Substitutions in a minibinder against an oyster fibrinogen C-terminal domain-containing protein

The target was a fibrinogen C-terminal domain-containing protein from oysters (Ostreidae), and the sequence shown may be just one domain of it.

Target sequence: MPGNDKLHNLLSQGTYDMRMDMEDFDNQTRYVKYSSFNVGNESSKYTVTLSGFSGDVGDCFGSTTSPNQMNNMKFTTLDQDNDLRSEVNCAIRTNAGWWHKSCSCANPNGLYLRGENSMGNQGVTYVPWRGPFYSMKATQMMVRRVS

Starting minibinder: DEEDGWIRILKYQLVGGLIIFLIEPNEDSVIISMYRLKGGKIKKIGTFTFKRSKVNPDEIAERLREIAQEVEDEEEAIKRYLELLEEEEELSNQ

Computed backbone of the complex, before any changes:
Amino acid sequence: MPGNDKLHNLLSQGTYDMRMDMEDFDNQTRYVKYSSFNVGNESSKYTVTLSGFSGDVGDCFGSTTSPNQMNNMKFTTLDQDNDLRSEVNCAIRTNAGWWHKSCSCANPNGLYLRGENSMGNQGVTYVPWRGPFYSMKATQMMVRRVS
Amino acid sequence: DEEDGWIRILKYQLVGGLIIFLIEPNEDSVIISMYRLKGGKIKKIGTFTFKRSKVNPDEIAERLREIAQEVEDEEEAIKRYLELLEEEEELSNQ
């Protein structure tokens, strides 16, 4: 994943935090932030690691109590299945490449289904905020060098 | 303002492939890199440089997202992205 190669090369130059902003169709926003964010190289299948959570919604990506957290997961795409669900390619199931486990509790790159829908986990979702049946207006993932 | 050091990472799955943007604001410029991932191969589509004072990274990110929401086909999306980014780059450097 050369896009992830670019991200890996960037993040390896220092210590980075990560922030993801979300907006719903009621003009409300939420965010999550991690004081440490790293993505491994291709031989690791771009394994993500993150820690140091803060935010105004529940921790989906780094929580040890979340069944589908992305921390320590490999990146799965439509044509490369690296998730923990052996019968299913989670990127195909959710229509998005991501650091899937069995699959994920967030789908920032999902289908733009414009709010409430019946297609669980296929929309632009963040389960701790609006649940698996609500597709958000926008998400934006960001990284910043701390040191 | 104080948050201008954030590098935005945008990934859009379209019919035909994945398009990735990095939006890197610096002191004097904003650099946007565009990549396509198709069939396990990545290709850099372009790099666009804007004067920092002439562009808002969040407004650009919003426009890139809107194209991904309006167009399903990767080739059509790439045409739209190039039109947008080349035109905005040209305007930024006037």

Every structure and outcome here came from computer prediction, and none was measured in the laboratory.

The first variant carried L10W, in the binder's first strand, and ranked far lower than the starting design. L10 had only grazed the target's Q140, and with tryptophan there the binder could not be placed reliably on the target. So faint a contact does not explain the result, though the bulky ring may have crowded the interface or the binder's own fold.

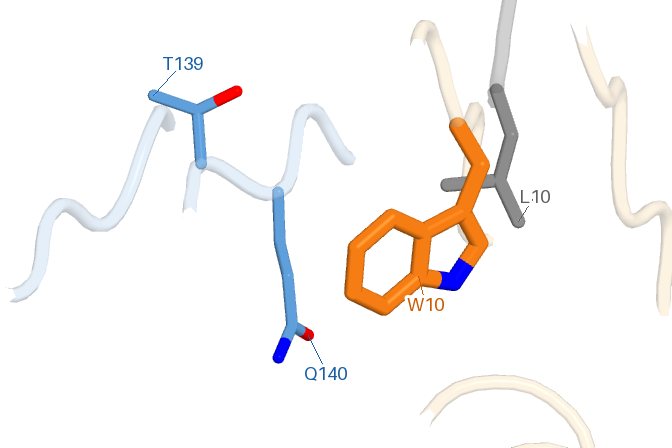
L10W near the target's T139 and Q140, with the old side chain in gray, the new one in orange and target residues in blue. Only one of the repeated predictions is pictured each time, with dashes for its possible hydrogen bonds; the text follows the consensus of the predictions, so the two can differ.

R65W, in the binder's first helix, was predicted to weaken binding greatly. The arginine had donated a hydrogen bond to the backbone of the target's K137 and rested against its A138. The variant had no dependable binding position. A rigid indole is probably a poor stand-in for a long, flexible side chain with hydrogen bond donors at its tip.

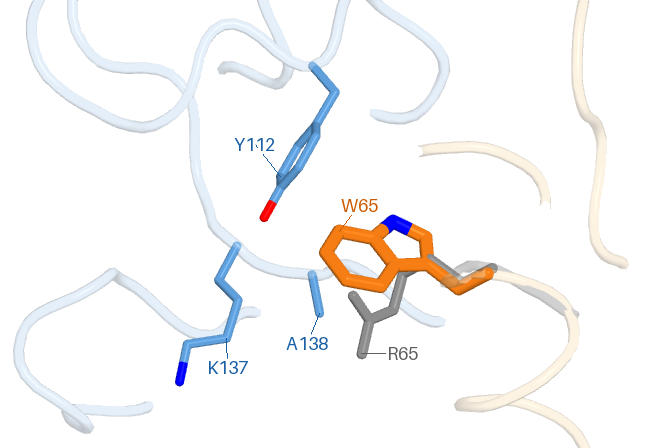
R65W laid onto the earlier design's pose, with the target's Y112, K137 and A138.

Tyrosine at the same position, R65Y, ranked lower than the starting design. The ring lay against the target's K137 and A138, but the hydrogen bond to the K137 backbone was gone. Surface contact alone apparently could not replace what arginine offered.

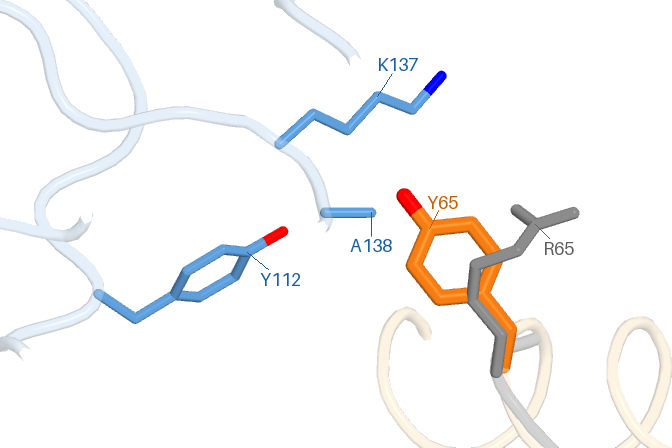
R65Y with the target's Y112, K137 and A138, the old binder laid onto the new pose.

R65Q was predicted to weaken binding as well. Glutamine can donate hydrogen bonds, but it is shorter than arginine and uncharged. It only brushed the target's K137 and T139, keeping neither the backbone bond nor the contact with A138, which suggests that being polar was not enough.

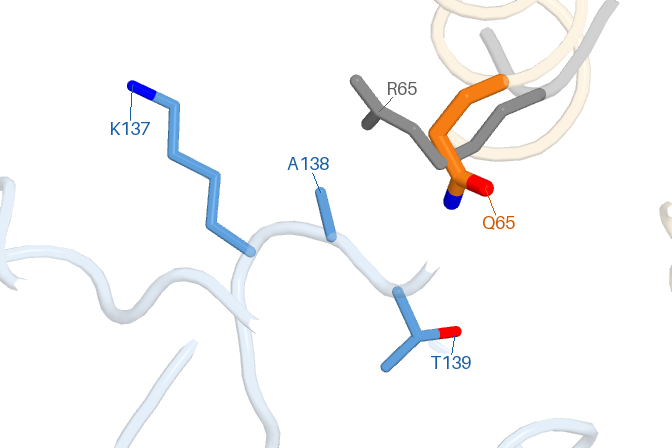
R65Q beside the target's K137, A138 and T139.

Back in the binder's first strand, R8D ranked far lower. R8 had lain against Q140 and M142 on a strand of the target, and the aspartate variant was not modelled in any trustworthy arrangement. Aspartate reverses the charge and removes most of the side chain's length, and either change could have mattered.

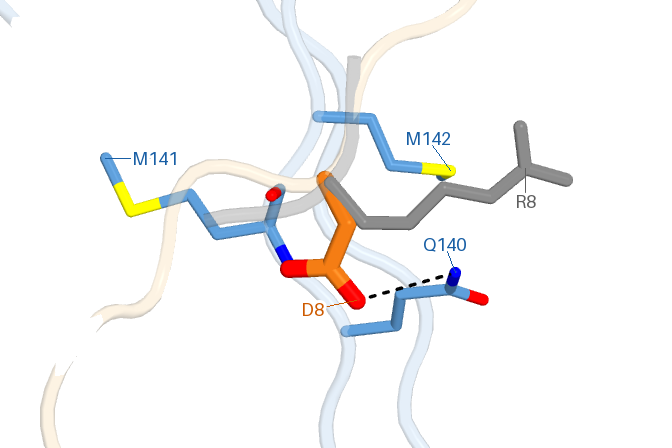
R8D with the target's Q140, M141 and M142.

A large drop in predicted binding followed L22Q, in the binder's second strand. The leucine had sat against K6 in a target helix, and with glutamine the binder's placement became uncertain. Lysine has a long hydrocarbon stem that can nestle against leucine, so a polar amide may have spoiled that contact or unsettled the binder's sheet.

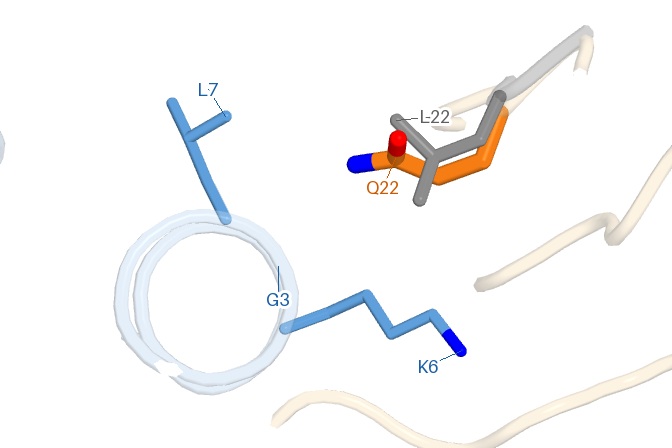
L22Q laid onto the earlier design's pose, with the target's G3, K6 and L7.

R8Q ranked far lower than the starting design. In place of the arginine's contacts with the target's Q140 and M142, there was again no credible complex. Since glutamine is neutral, the aspartate result was probably not just a matter of adding negative charge.

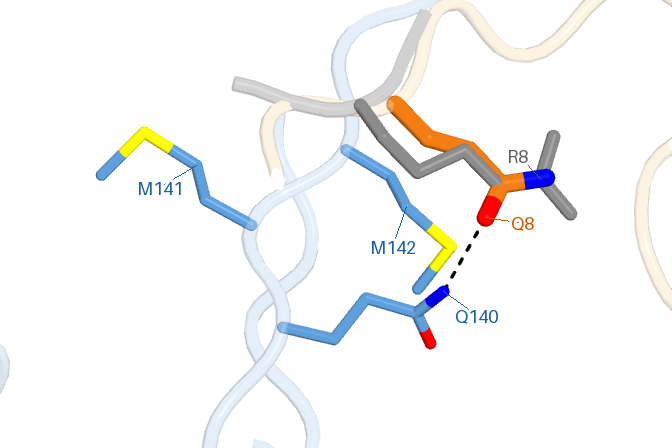
R8Q with the target's Q140, M141 and M142.

The neighboring substitution I9D was predicted to weaken binding sharply. The binder's I9 had touched the target's L7 and V143 while its backbone hydrogen-bonded to that of M141, pairing a binder strand with a target strand. The variant had no reliable docked position. Burying a charge among hydrophobic side chains is costly, and aspartate also favors strands much less than isoleucine does, so it probably undermined both interactions.

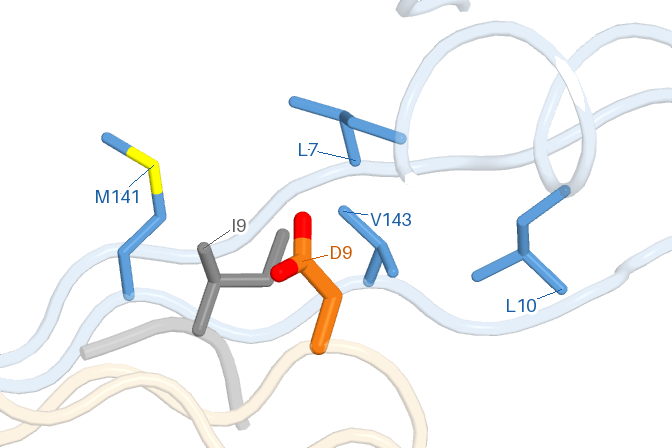
I9D among the target's L7, L10, M141 and V143.

R65A ranked lower. Cutting the binder's arginine back to a methyl group removed the hydrogen bond to the target's K137 and the contact with A138, leaving no consistent contact at this position. All four replacements of R65 had now fallen short, suggesting that its reach and charged tip were useful and that tryptophan brought some further penalty.

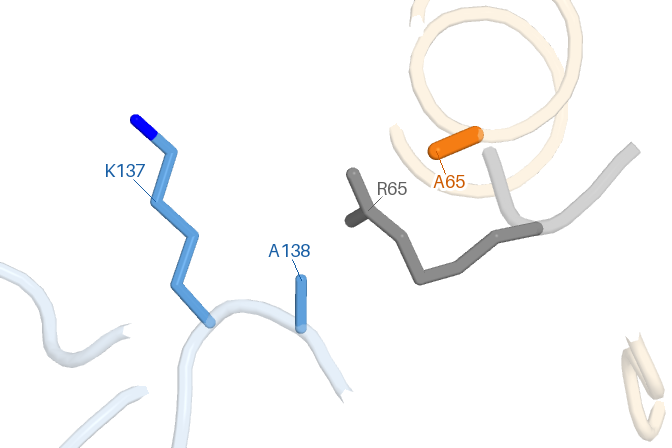
R65A opposite the target's K137 and A138.

With R8L, predicted binding was much weaker. Leucine might seem a reasonable partner for the target's M142, yet the arginine's contacts with Q140 and M142 gave way to a complex that could not be modelled with confidence. Acidic, neutral polar and hydrophobic replacements had fared alike, so the position seemed to need arginine's length, its charge or both.

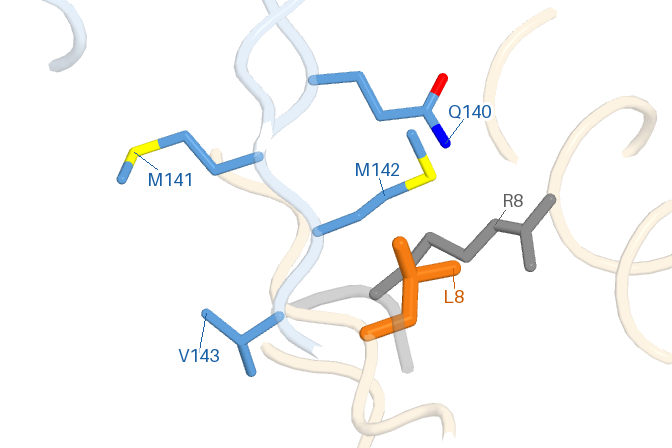
R8L with the target's Q140, M141, M142 and V143.

A61N, in the binder's first helix, ranked far lower. The alanine had made only marginal contact with the target's Q140, and the asparagine variant found no convincing place on the target. The binder's D58 hydrogen-bonded to that same Q140, so a larger side chain may have intruded on a closely fitted spot.

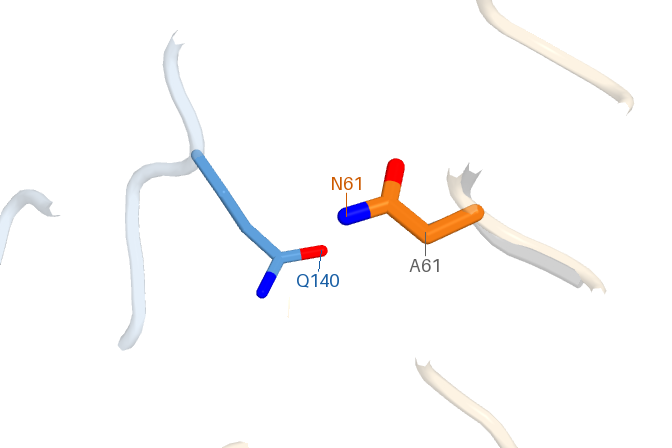
A61N laid onto the earlier design's pose, near the target's Q140.

A61V was predicted to weaken binding, though less severely. Valine skimmed the target's Q140 much as alanine had, but the binder shifted. Its E2 gained a backbone hydrogen bond to the target's R144, while its I9 lost contact with the target's V143. Both results at position 61 fit the idea that there was little room to spare, and alanine also suits a helix better than either replacement.

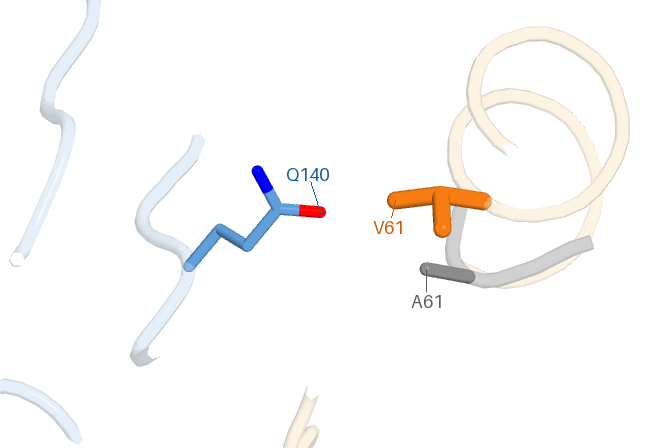
A61V near the target's Q140.

G5Y, in the loop before the binder's first strand, ranked higher and became the best design so far. Glycine and tyrosine alike made only glancing contact with the target's V143 and R144, so the contacts did not explain the gain. Replacing a flexible glycine might have steadied the approach to the strand. Later variants all carried G5Y.

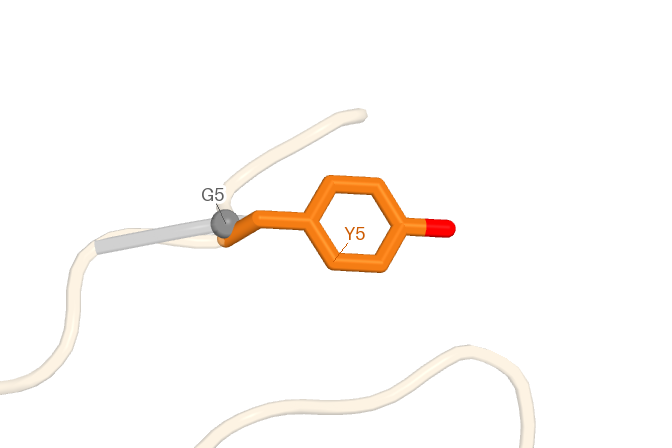
G5Y, with no target residue close enough to be drawn.

R8L, tried again on this new background, ranked far lower than the best design so far. The binder's R8 had still rested on the target's Q140 and M142, and leucine once more left the binding position in doubt. The tyrosine at position 5 had evidently not made the arginine dispensable.

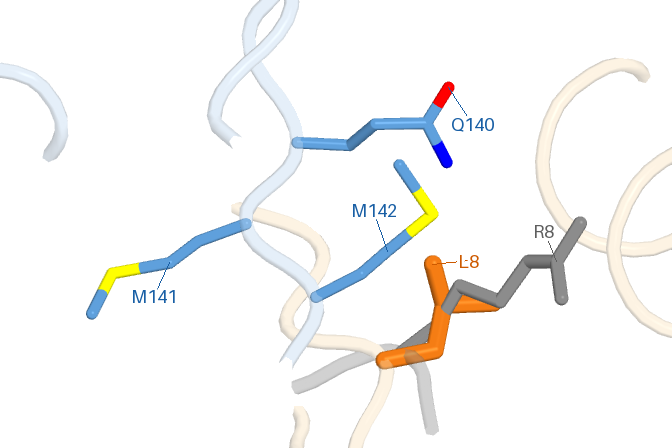
R8L in the design carrying G5Y, with the target's Q140, M141 and M142.

K11M, in the binder's first strand, was predicted to strengthen binding greatly. In the best design so far, the lysine had made only slight contact with the target's N109. Methionine settled against F75, W98 and W99 in the target's loops and made a backbone hydrogen bond to N109. Its flexible, uncharged, sulfur-containing side chain fits well against aromatic rings, and it probably entered this patch without the cost of stripping water from a charged group.

The binder also shifted. Its Q13 gained a hydrogen bond to the backbone of the target's L78 and contacts with L78 and A96. In exchange, the binder's Y35 lost a hydrogen bond to the target's K6, and its I42 left the target's P2. The gain may therefore have reflected the new seating as well as the methionine itself. K11M was carried forward with G5Y in the best design so far.

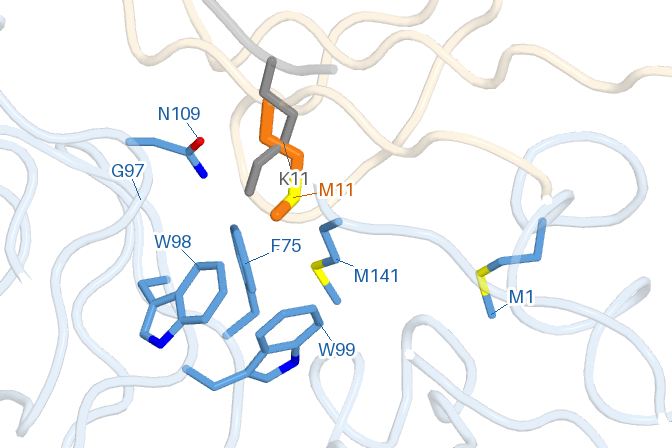
K11M with the target's M1, F75, G97, W98, W99, N109 and M141.

V15Q, in a binder loop, left the ranking about the same and was not kept. Valine and glutamine each just grazed the target's L78. The position seemed too peripheral for the switch from hydrophobic to polar to matter.

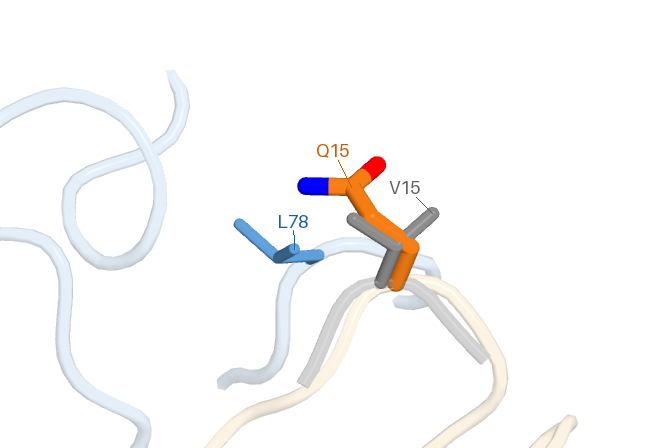
V15Q near the target's L78.

Predicted binding was essentially unchanged by K41R, in the binder's fourth strand. The lysine had formed a salt bridge with the target's E42, and arginine preserved it while lying more closely against that residue. The binder's L22 also gained contact with the target's K6. Either positive side chain apparently served, and the design kept its lysine.

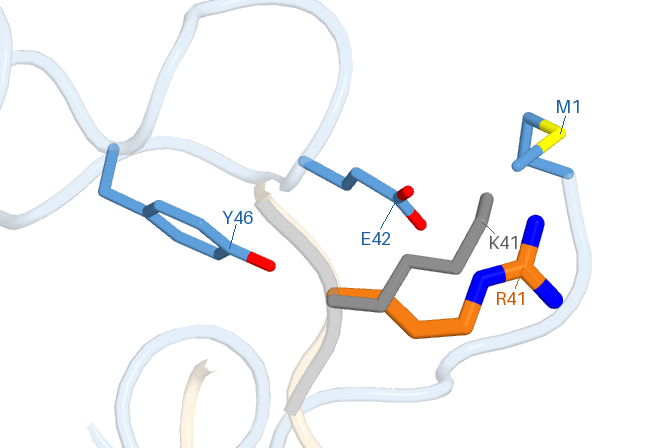
K41R with the target's M1, E42 and Y46.

L14F, in the binder's first strand, ranked about level with the best design so far. Phenylalanine, like leucine, made only a fleeting contact with the target's L78. Elsewhere, the binder's L18 picked up contacts with the target's T77 and G97, and its L22 with the target's K6. These additions brought no clear predicted benefit, and the substitution was dropped.

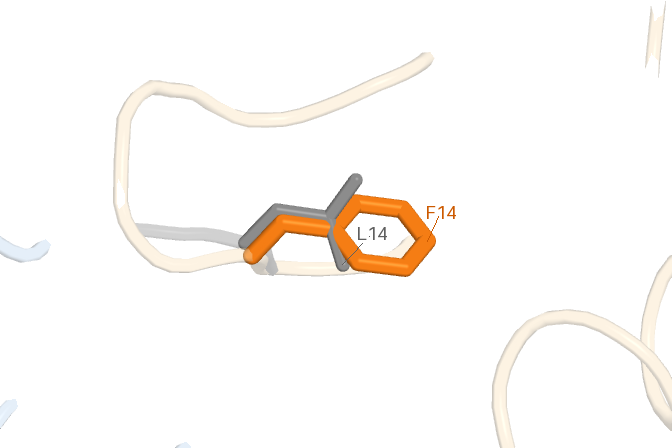
L14F, with no target residue close enough to be drawn.

The best design overall combined G5Y and K11M. It ranked far higher than the starting design, and its interface was predicted with confidence.

Final minibinder: DEEDYWIRILMYQLVGGLIIFLIEPNEDSVIISMYRLKGGKIKKIGTFTFKRSKVNPDEIAERLREIAQEVEDEEEAIKRYLELLEEEEELSNQ

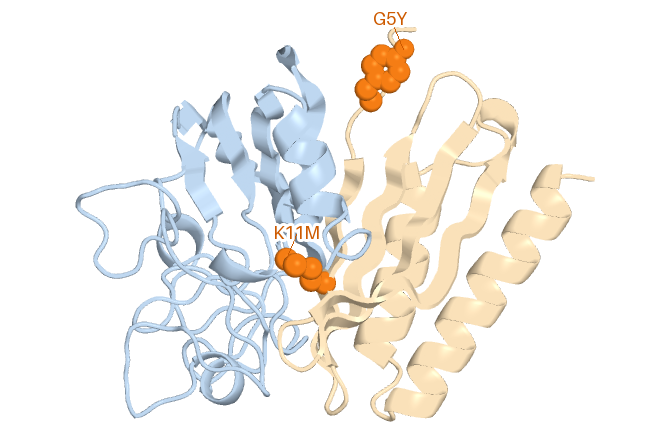
The whole final complex, with the target in pale blue, the binder in pale orange and the side chains that differ from the start as orange spheres.

For this target, the predictions favor a binder strand that pairs with the target strand through backbone hydrogen bonds, from the binder's I7 to the target's V143 and from its I9 to the target's M141. These two isoleucines also supply hydrophobic contact with the target's L10 and V143, and the binder's W6 covers the target's D17, R19 and M142 to R144, although W6 and I7 were never varied. Along this strand, the predictions favor arginine at position 8, over the target's Q140 and M142, and methionine at position 11, against its aromatic F75, W98 and W99. Tyrosine is preferred to glycine at position 5, for reasons the contacts leave open.

In the binder's helix, the predictions favor a small alanine at 61 and arginine at 65, which still touched the target's A138 in the final model, though it no longer showed the hydrogen bond to K137. Binder position 22 did better with leucine than glutamine, and position 41 accepted either lysine or arginine opposite the target's E42. The swaps tried at 14 and 15 made little difference. The changes to avoid, on these predictions, are replacing the arginine at 8 or 65, burying a charge at 9, making 22 polar, and adding bulk at 10 or 61, where even a side chain that scarcely met the target proved sensitive.